Designing a minibinder against an elongation factor P C-terminal domain-containing protein

The binder covers a surface made mostly of beta strands, where aromatic and aliphatic side chains lie among charged ones. That surface belongs to an elongation factor P C-terminal domain-containing protein from Pseudomonadota.

Target sequence: MNVAPYPPITRLQSESSSMTAVQPQFSFACPEDATIDRELEFLYYEGQRYHFLDRRTFDRIELGAQELGEAPDFLRPKVVLGACFRSQKLVRVILPIQVSLLVTDVDSVSASGQRQAVLETGLTLTVPQTVSVGDLVVVDTLTRSFAAIA

Starting binder, 94 residues: SLERRRREAEEFAKFIMRVLKKRGIKQPKEIEIYGGLIKAEAFSKGEAEKIRKVLEELKKRYKEKSGEEILVAQDGNFLFIELPKNYVSMERIQ

A model of the two together, with the target as the first chain:
């Protein structure tokens, strides 16, 4: 009896797969009559389209800004989105609860001891004065706010 | 099949590595293959740019000979290559 499935990932001169099944925690649930059918790992943006790897089938899937809504503010390589389907039609994408993003610019510290930061995705948010360019910050995707320095 | 796509991508990756070696271009530090998708990490953006130039040459030649397109993209140190579903080996079209 020959059954063992072949591993879906091949590496050339690399360590053990990082794609071993740790399911991300998502910030939203799918709408009531939908489920998360696919997990889409962000690859790159090109040609006004966002390109993803379907983590199960290894298909490359392209989505536009309209389909992604606010998600592009949180996309860096390796971020995984949940994709909700209803009757085989994409209904929405779901962000992880938290993502870590690189600070690319900061503004002057305000009277409150806070400053505005611009992250690698273009997202701006208020951060404590201890946050500097080059820091990796954890962002809550539901509230779009600073959670911690990573 | 997914297994066939993987073997084709692996063959293509090995072909690229031979071309890079012949041209004295530093090979990627890591290559991951997901079906027909190849994700390669170069040592720097500059090294990725050198590799991308080779990939664009091969993409052009492949399109001229086969009529099909190999997709090539770059994001920083990373290169992404996707073979067409009806891929025919680079060596066989030469």
């Amino acid at each position: 009896m020959n059954v063992a499935p072949y591993p879906p990932i091949t590496r050339l001169q690399s360590e053990s797969s990082s794609m071993t099944a740790v399911q991300p925690q998502f910030s939203f649930a799918c709408p009531e009559d939908a489920t998360i059918d696919r997990e889409l790992e962000f690859l790159y943006y090109e040609g006004q389209r966002y390109h993803f790897l379907d983590r199960r089938t290894f298909d490359r899937i392209e989505l536009g800004a309209q389909e992604l809504g606010e998600a592009p503010d949180f996309l860096r390589p390796k971020v995984v989105l949940g994709a909700c389907f209803r009757s085989q039609k994409l209904v929405r994408v779901i962000l992880p609860i938290q993502v870590s993003l690189l600070v690319t610019d900061v503004d002057s510290v305000s009277a409150s001891g806070q400053r505005q930061a611009v992250l690698e995705t273009g997202l701006t948010l208020t951060v404590p004065q201890t946050v500097s360019v080059g820091d990796l910050v954890v962002v809550d995707t539901l509230t779009r706010s600073f959670a911690a320095i990573a | 099949s997914l297994e066939r796509r993987r073997r084709e991508a692996e063959e293509f990756a090995k072909f690229i590595m031979r071309v890079l070696k012949k041209r004295g271009i530093k090979q990627p530090k890591e290559i991951e293959i997901y079906g027909g998708l190849i994700k390669a990490e170069a040592f720097s953006k500059g090294e990725a740019e050198k590799i991308r130039k080779v990939l664009e040459e091969l993409k052009k030649r492949y399109k001229e000979k086969s009529g099909e397109e190999i997709l090539v993209a770059q994001d920083g140190n990373f290169l992404f290559i996707e073979l067409p579903k009806n891929y025919v080996s680079m060596e066989r079209i030469q």

All structures and outcomes here are computed predictions, and none has been confirmed by experiment. At the start, the binder's first strand pairs with the backbone of target Thr10 and Leu12, while its other strands lie against target Leu43 and Tyr44. Every change is made in the binder, on the best design so far, and only advantageous steps are carried forward.

Step 1 combines p.Glu10Leu in the first helix with p.Glu82Lys in the fourth strand. Glu10 grazes target Thr10 and Leu12, and Glu82 forms a salt bridge with target Arg60. The pair is predicted to be damaging. No reliable pose emerges. Repulsion between the lysine and target Arg60 is plausible, but the two changes cannot be separated.

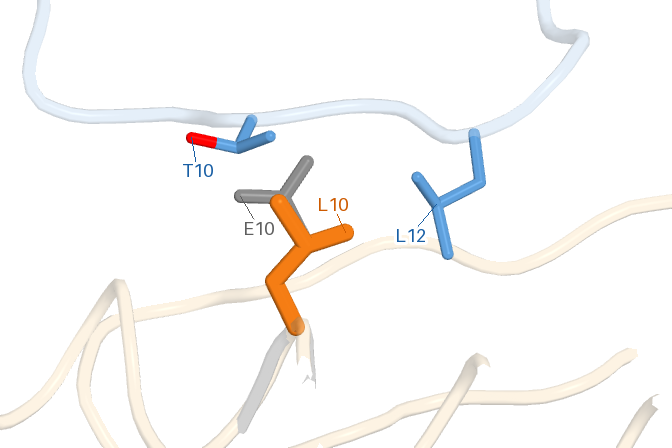
The p.Glu10Leu change is laid onto the earlier pose, with the old side chain gray, the new one orange, and target Thr10 and Leu12 blue. Here and below, any dashes link polar atoms that lie close in one sampled model; a bond that most other predictions lack is treated as absent in the text.

Step 2, p.Phe80Met, replaces a fourth-strand ring that rests against target Leu43 and Tyr44. The predicted effect is damaging. The binder cannot be placed with confidence, perhaps because flexible methionine covers this patch less well than a flat ring.

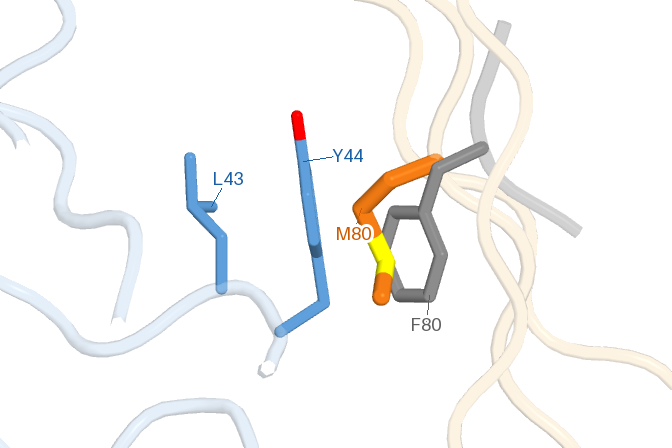
The p.Phe80Met change is shown with target Leu43 and Tyr44.

Step 3 makes p.Glu32Asp in the first strand and p.Ala73Val in the third. Glu32 forms a salt bridge with target Arg11, and Ala73 touches target Tyr44. Together the changes are predicted to be advantageous, and both are kept. Asp32 retains the bridge and meets target Ile9, Val73 reaches target Glu46 as well as Tyr44, and new backbone hydrogen bonds form to target Gln13 and Glu15. Longer strand pairing and fuller packing may both help, though neither change can be credited alone.

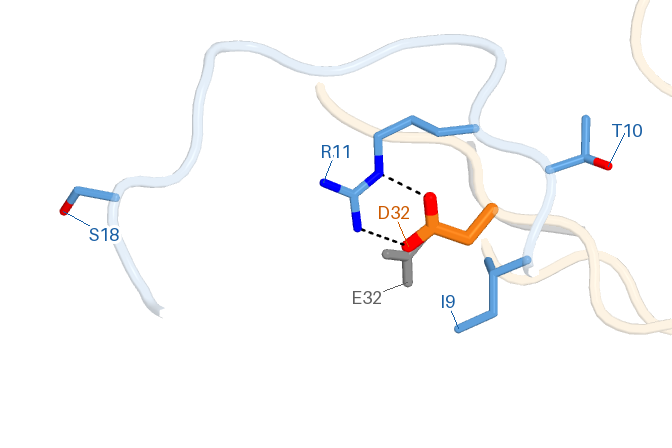
Target Ile9, Thr10 and Arg11 are drawn around p.Glu32Asp.

Step 4 pairs p.Gly35Leu, at a loop position that skims target Phe58, with p.Glu82Arg, at the acid bridging to target Arg60. This is predicted to be severely damaging, and no dependable pose results. Charge reversal is again a suspect, although the loop may also need glycine's flexibility.

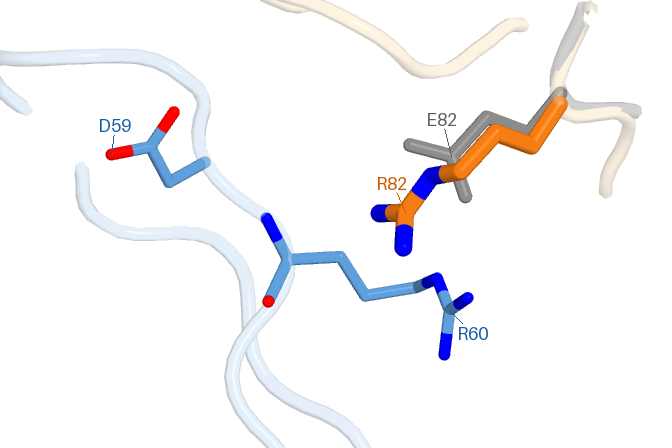
The p.Glu82Arg change is laid onto the earlier pose beside target Asp59 and Arg60.

Step 5, p.Asp75Glu, lengthens a third-strand acid that hardly reaches target Leu43 and Tyr44. It is predicted to be strongly advantageous and is carried forward. Glu75 lies against target Phe42, Tyr44 and Pro77 and hydrogen-bonds to the backbone of target Tyr45. The extra methylene probably brings the carboxylate within reach of that backbone while adding packing surface.

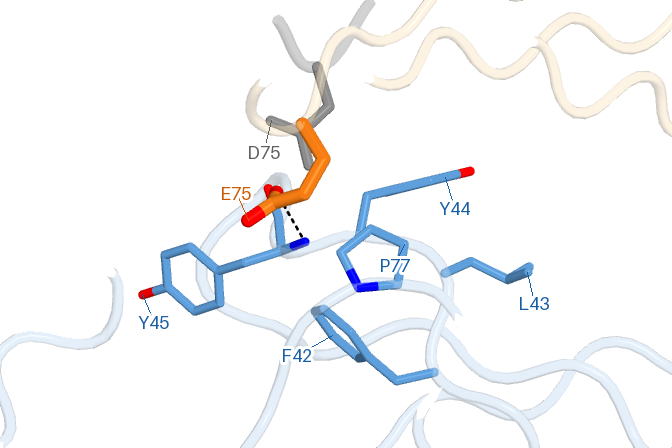
The p.Asp75Glu change appears with target Phe42, Tyr44, Tyr45 and Pro77.

Step 6 is p.Ile31Leu, in the first strand, where isoleucine meets target Leu12 through both side chain and backbone. The swap is predicted to be damaging. The pose shifts, leaving Leu31 in only faint contact and breaking the backbone bond between binder Ile33 and target Thr10. Isoleucine's beta branching favors an extended strand and may keep the pairing in register.

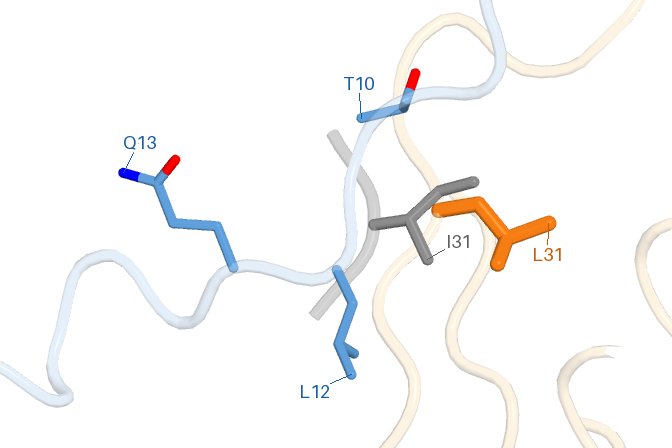
Target Thr10, Leu12 and Gln13 accompany p.Ile31Leu.

Step 7, p.Lys39Ser, removes a second-strand lysine that forms a salt bridge with target Glu41. This change is predicted to be advantageous and joins the best design so far. Ser39 only brushes target Lys78, but binder Asp32 now bridges to that lysine in place of two other binder acids, and binder Tyr34 hydrogen-bonds to target Glu41. Removing a long, positive side chain near target Lys78 may let these neighbors settle better.

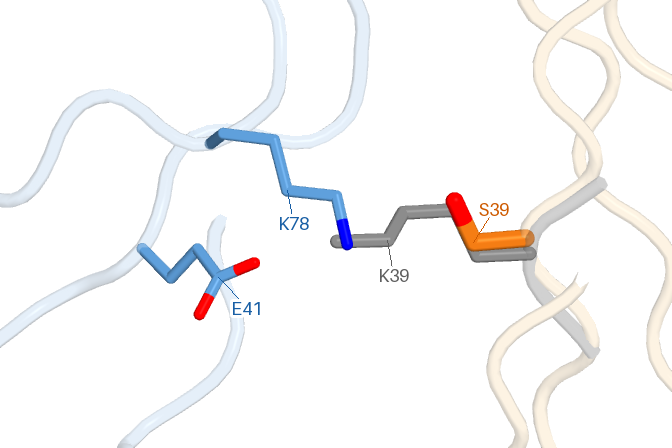
The p.Lys39Ser change is shown with target Glu41 and Lys78.

Step 8 joins p.Glu10Asp with p.Tyr34Phe. Glu10 now rests on target Leu12, while first-strand Tyr34 contacts target Ile9, Leu53 and Phe58 and hydrogen-bonds to target Glu41 and Lys78. The combination is predicted to be damaging. Asp10 scarcely reaches its partner, and Phe34 retains only target Ile9 and Leu53. The missing hydroxyl is a likely cause, but the shorter acid may contribute.

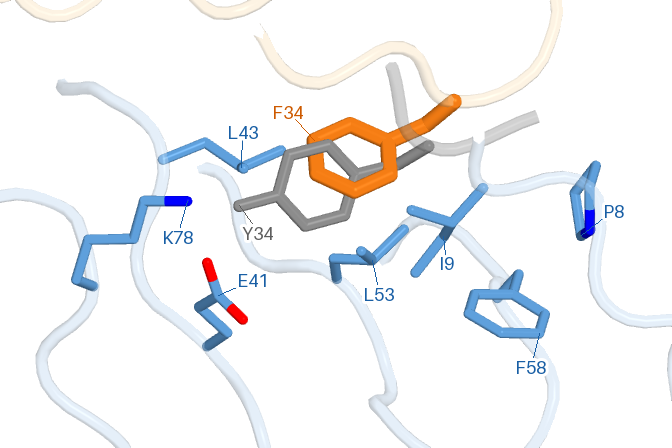
Target Ile9, Glu41, Leu53, Phe58 and Lys78 surround p.Tyr34Phe.

Step 9 makes p.Glu10Val, against target Leu12, and p.Lys29Leu, at a first-strand position loosely touching target Gln13 to Glu15. They are predicted to be tolerated, with no clear gain, and are not kept. Val10 preserves the packing and Leu29 stays peripheral, which may explain the level result.

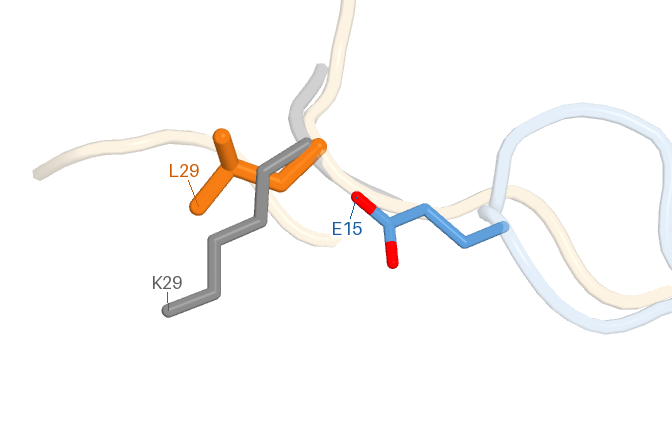
The p.Lys29Leu change is drawn beside target Glu15.

Step 10, p.Ile33Thr, alters a first-strand residue that bonds to the backbone of target Thr10 and nestles against target Thr10 and Leu12. It is predicted to be highly damaging. Thr33 holds no stable contact, and binder Ile31 loses target Gln13. Threonine is also beta-branched, so the loss of nonpolar bulk is the likelier problem.

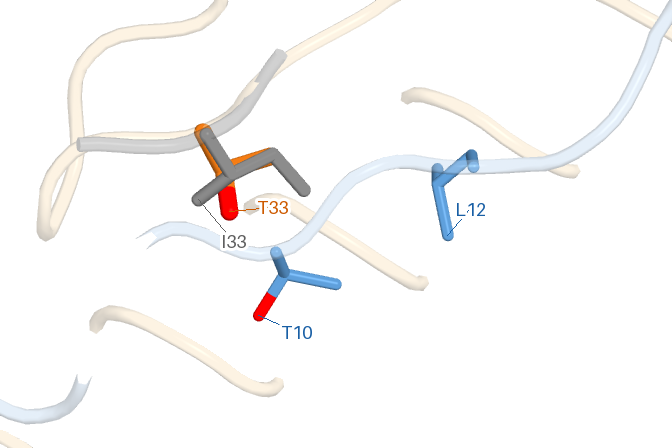
Target Thr10 and Leu12 are shown with p.Ile33Thr.

Step 11 tries p.Ile33Trp at the same isoleucine over target Thr10 and Leu12. This too is predicted to be severely damaging. The binder shifts, Trp33 meets target Ile9 instead, and the binder's first helix loses target Leu12. With the threonine result, this suggests a site that needs a nonpolar side chain of moderate size.

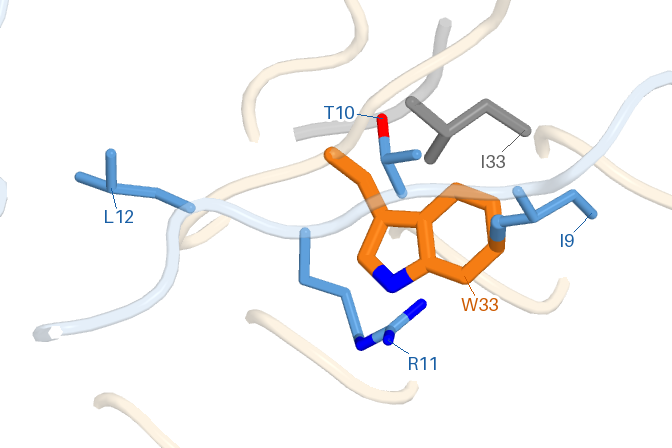
The p.Ile33Trp change appears with target Ile9 through Leu12.

Step 12 combines p.Arg6Asn in the first helix with p.Phe78Leu in the fourth strand. Arg6 by now only grazes target Thr10, whereas Phe78 lies against target Pro77 and Lys78. The predicted result is strongly damaging. Asn6 gains contact with target Ile9 and a hydrogen bond to target Thr10, but binder Asp32 and Tyr34 lose that isoleucine, and Leu78 keeps only the proline. Either the lost ring or the rearranged packing could be responsible.

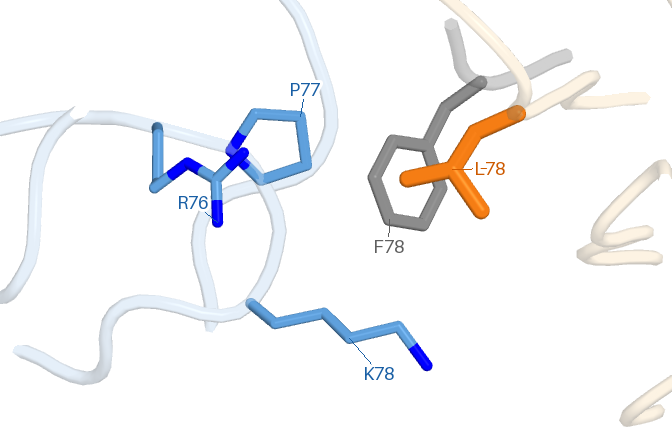
Target Arg76, Pro77 and Lys78 are drawn around p.Phe78Leu.

Step 13, p.Arg6Phe, changes only the arginine near target Thr10. It is predicted to be damaging. Phe6 meets target Arg11 and Phe58, but the pose moves and other residues of the helix lose target Leu12 and Phe58. The ring seems to gain its contacts at its neighbors' expense.

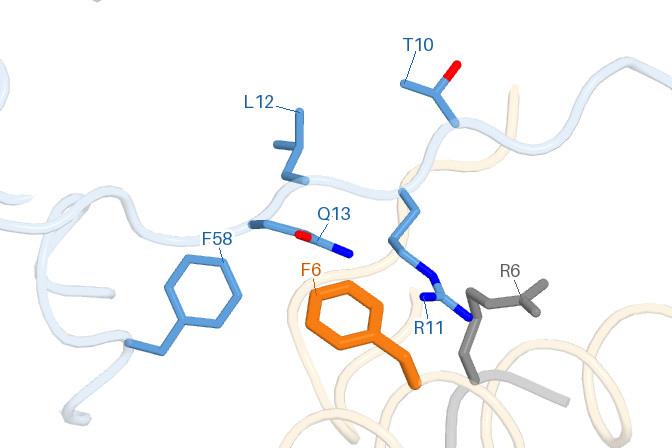
The p.Arg6Phe change is shown with target Thr10, Arg11, Leu12 and Phe58.

Step 14, p.Asp32Leu, replaces the acid that touches target Ile9 and bridges to target Arg11 and Lys78. The change is predicted to be tolerated, leaving the best design so far as it is. Leu32 lies against target Ile9 and Arg11, and binder Glu30 takes over the bridge to target Lys78, which may offset the lost charge.

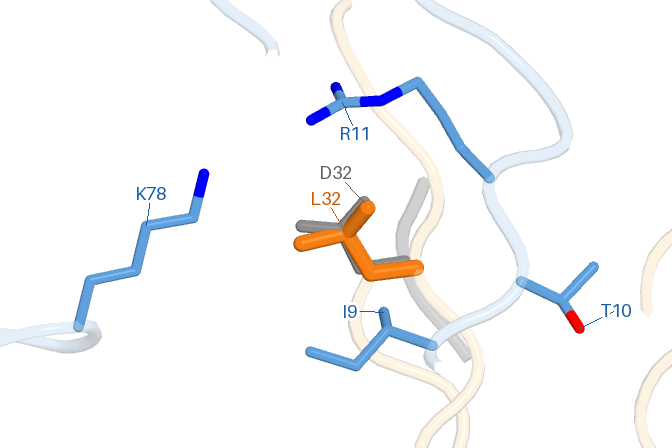
Target Ile9, Arg11 and Lys78 accompany p.Asp32Leu.

Step 15, p.Tyr34Trp, enlarges the ring that sits among target Ile9, Glu41, Leu53, Phe58 and Lys78. Its predicted effect is very damaging. Trp34 keeps only target Leu53 and Phe58, and the strand pairing with target Gln13 is lost. The indole probably fits poorly and cannot reproduce the hydrogen bonds of tyrosine's hydroxyl.

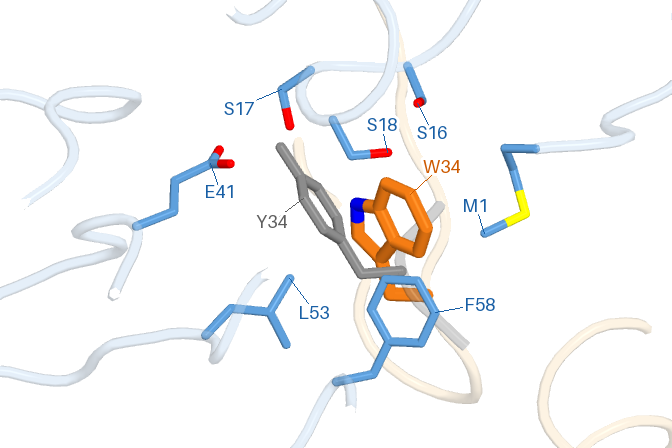
The p.Tyr34Trp change appears with target Glu41, Leu53 and Phe58.

Step 16 makes p.Asp32Glu, at the bridges to target Arg11 and Lys78, and p.Val73Ser, against target Tyr44. The pair is predicted to be damaging. Glu32 keeps both bridges and Ser73 adds a hydrogen bond to target Glu46, yet position 32 loses target Ile9 and the backbone bond to target Gln13 disappears. This partly undoes step 3, suggesting that fit matters more than an added polar contact, though neither change is isolated.

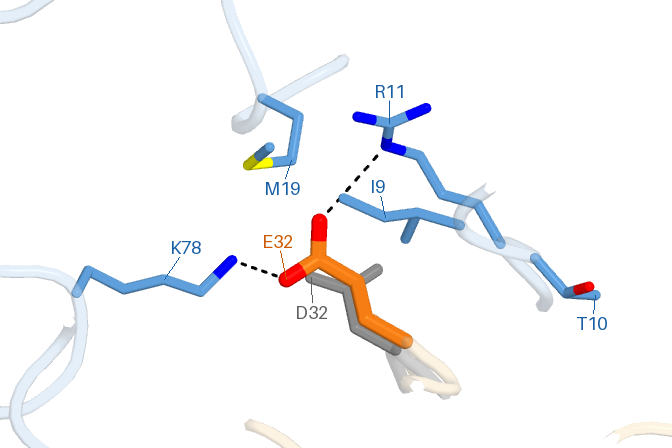
Target Ile9, Arg11 and Lys78 are shown with p.Asp32Glu.

Step 17, p.Lys29Tyr, returns to the lysine skirting target Gln13 to Glu15. It is predicted to be neutral and is not adopted. Tyr29 makes only glancing contacts, so this side chain probably contributes little.

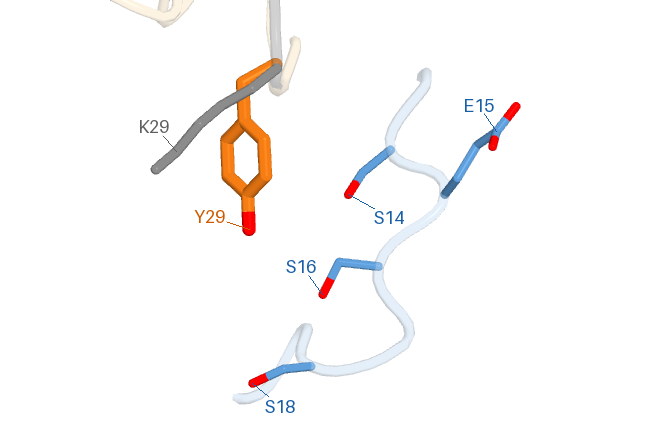
The p.Lys29Tyr change is drawn with target Ser14, Glu15, Ser16 and Ser18.

Step 18, p.Glu30Asp, shortens a first-strand acid that bridges to target Arg11. It is predicted to be tolerated, without benefit, and is not kept. Asp30 instead bonds to the backbone of target Glu15, and the backbone of binder Pro28 bonds to target Gln13, apparently an even trade.

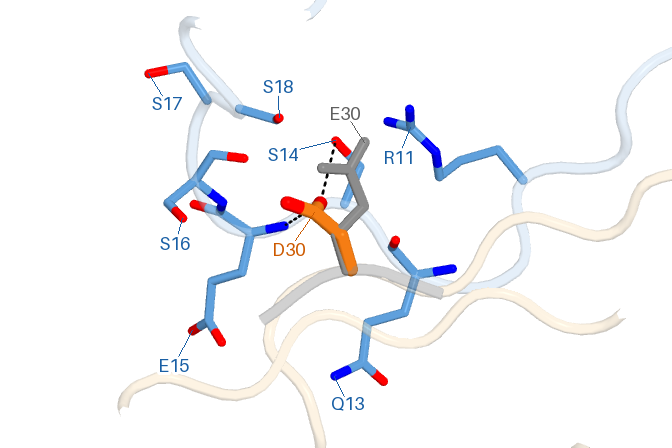
Target Arg11, Gln13 and Glu15 are drawn around p.Glu30Asp.

The best design overall carries p.Glu32Asp, p.Lys39Ser, p.Ala73Val and p.Asp75Glu. It is predicted to be far better than the start, with a confidently modelled interface.

Final sequence: SLERRRREAEEFAKFIMRVLKKRGIKQPKEIDIYGGLISAEAFSKGEAEKIRKVLEELKKRYKEKSGEEILVVQEGNFLFIELPKNYVSMERIQ

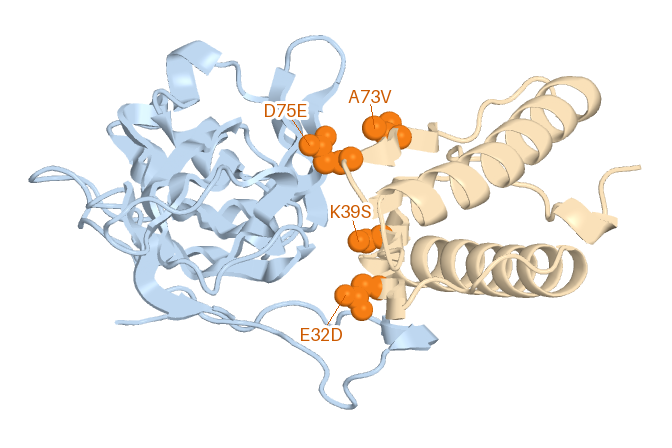
The whole final complex shows the target in pale blue and the binder in pale orange, with side chains that differ from the start as orange spheres.

The predictions favor a binder whose first strand pairs with the target from Thr10 to Gln13, using isoleucines at binder positions 31 and 33 and a tyrosine at 34 for both packing and hydrogen bonds. Across the sheet, they favor Glu75 reaching the backbone of target Tyr45 and Phe80 covering target Leu43 and Tyr44, with a small residue such as serine at 39. Binder Val73, Phe78 and an acid at 82 facing target Arg60 also appear preferred, though that evidence comes from paired changes. Binder positions 29, 30 and 32 allow some variety. The predictions argue against polar or oversized side chains at 33, leucine at 31, tryptophan at 34, phenylalanine at 6 and, more tentatively, positive charges near target Arg60 or Lys78.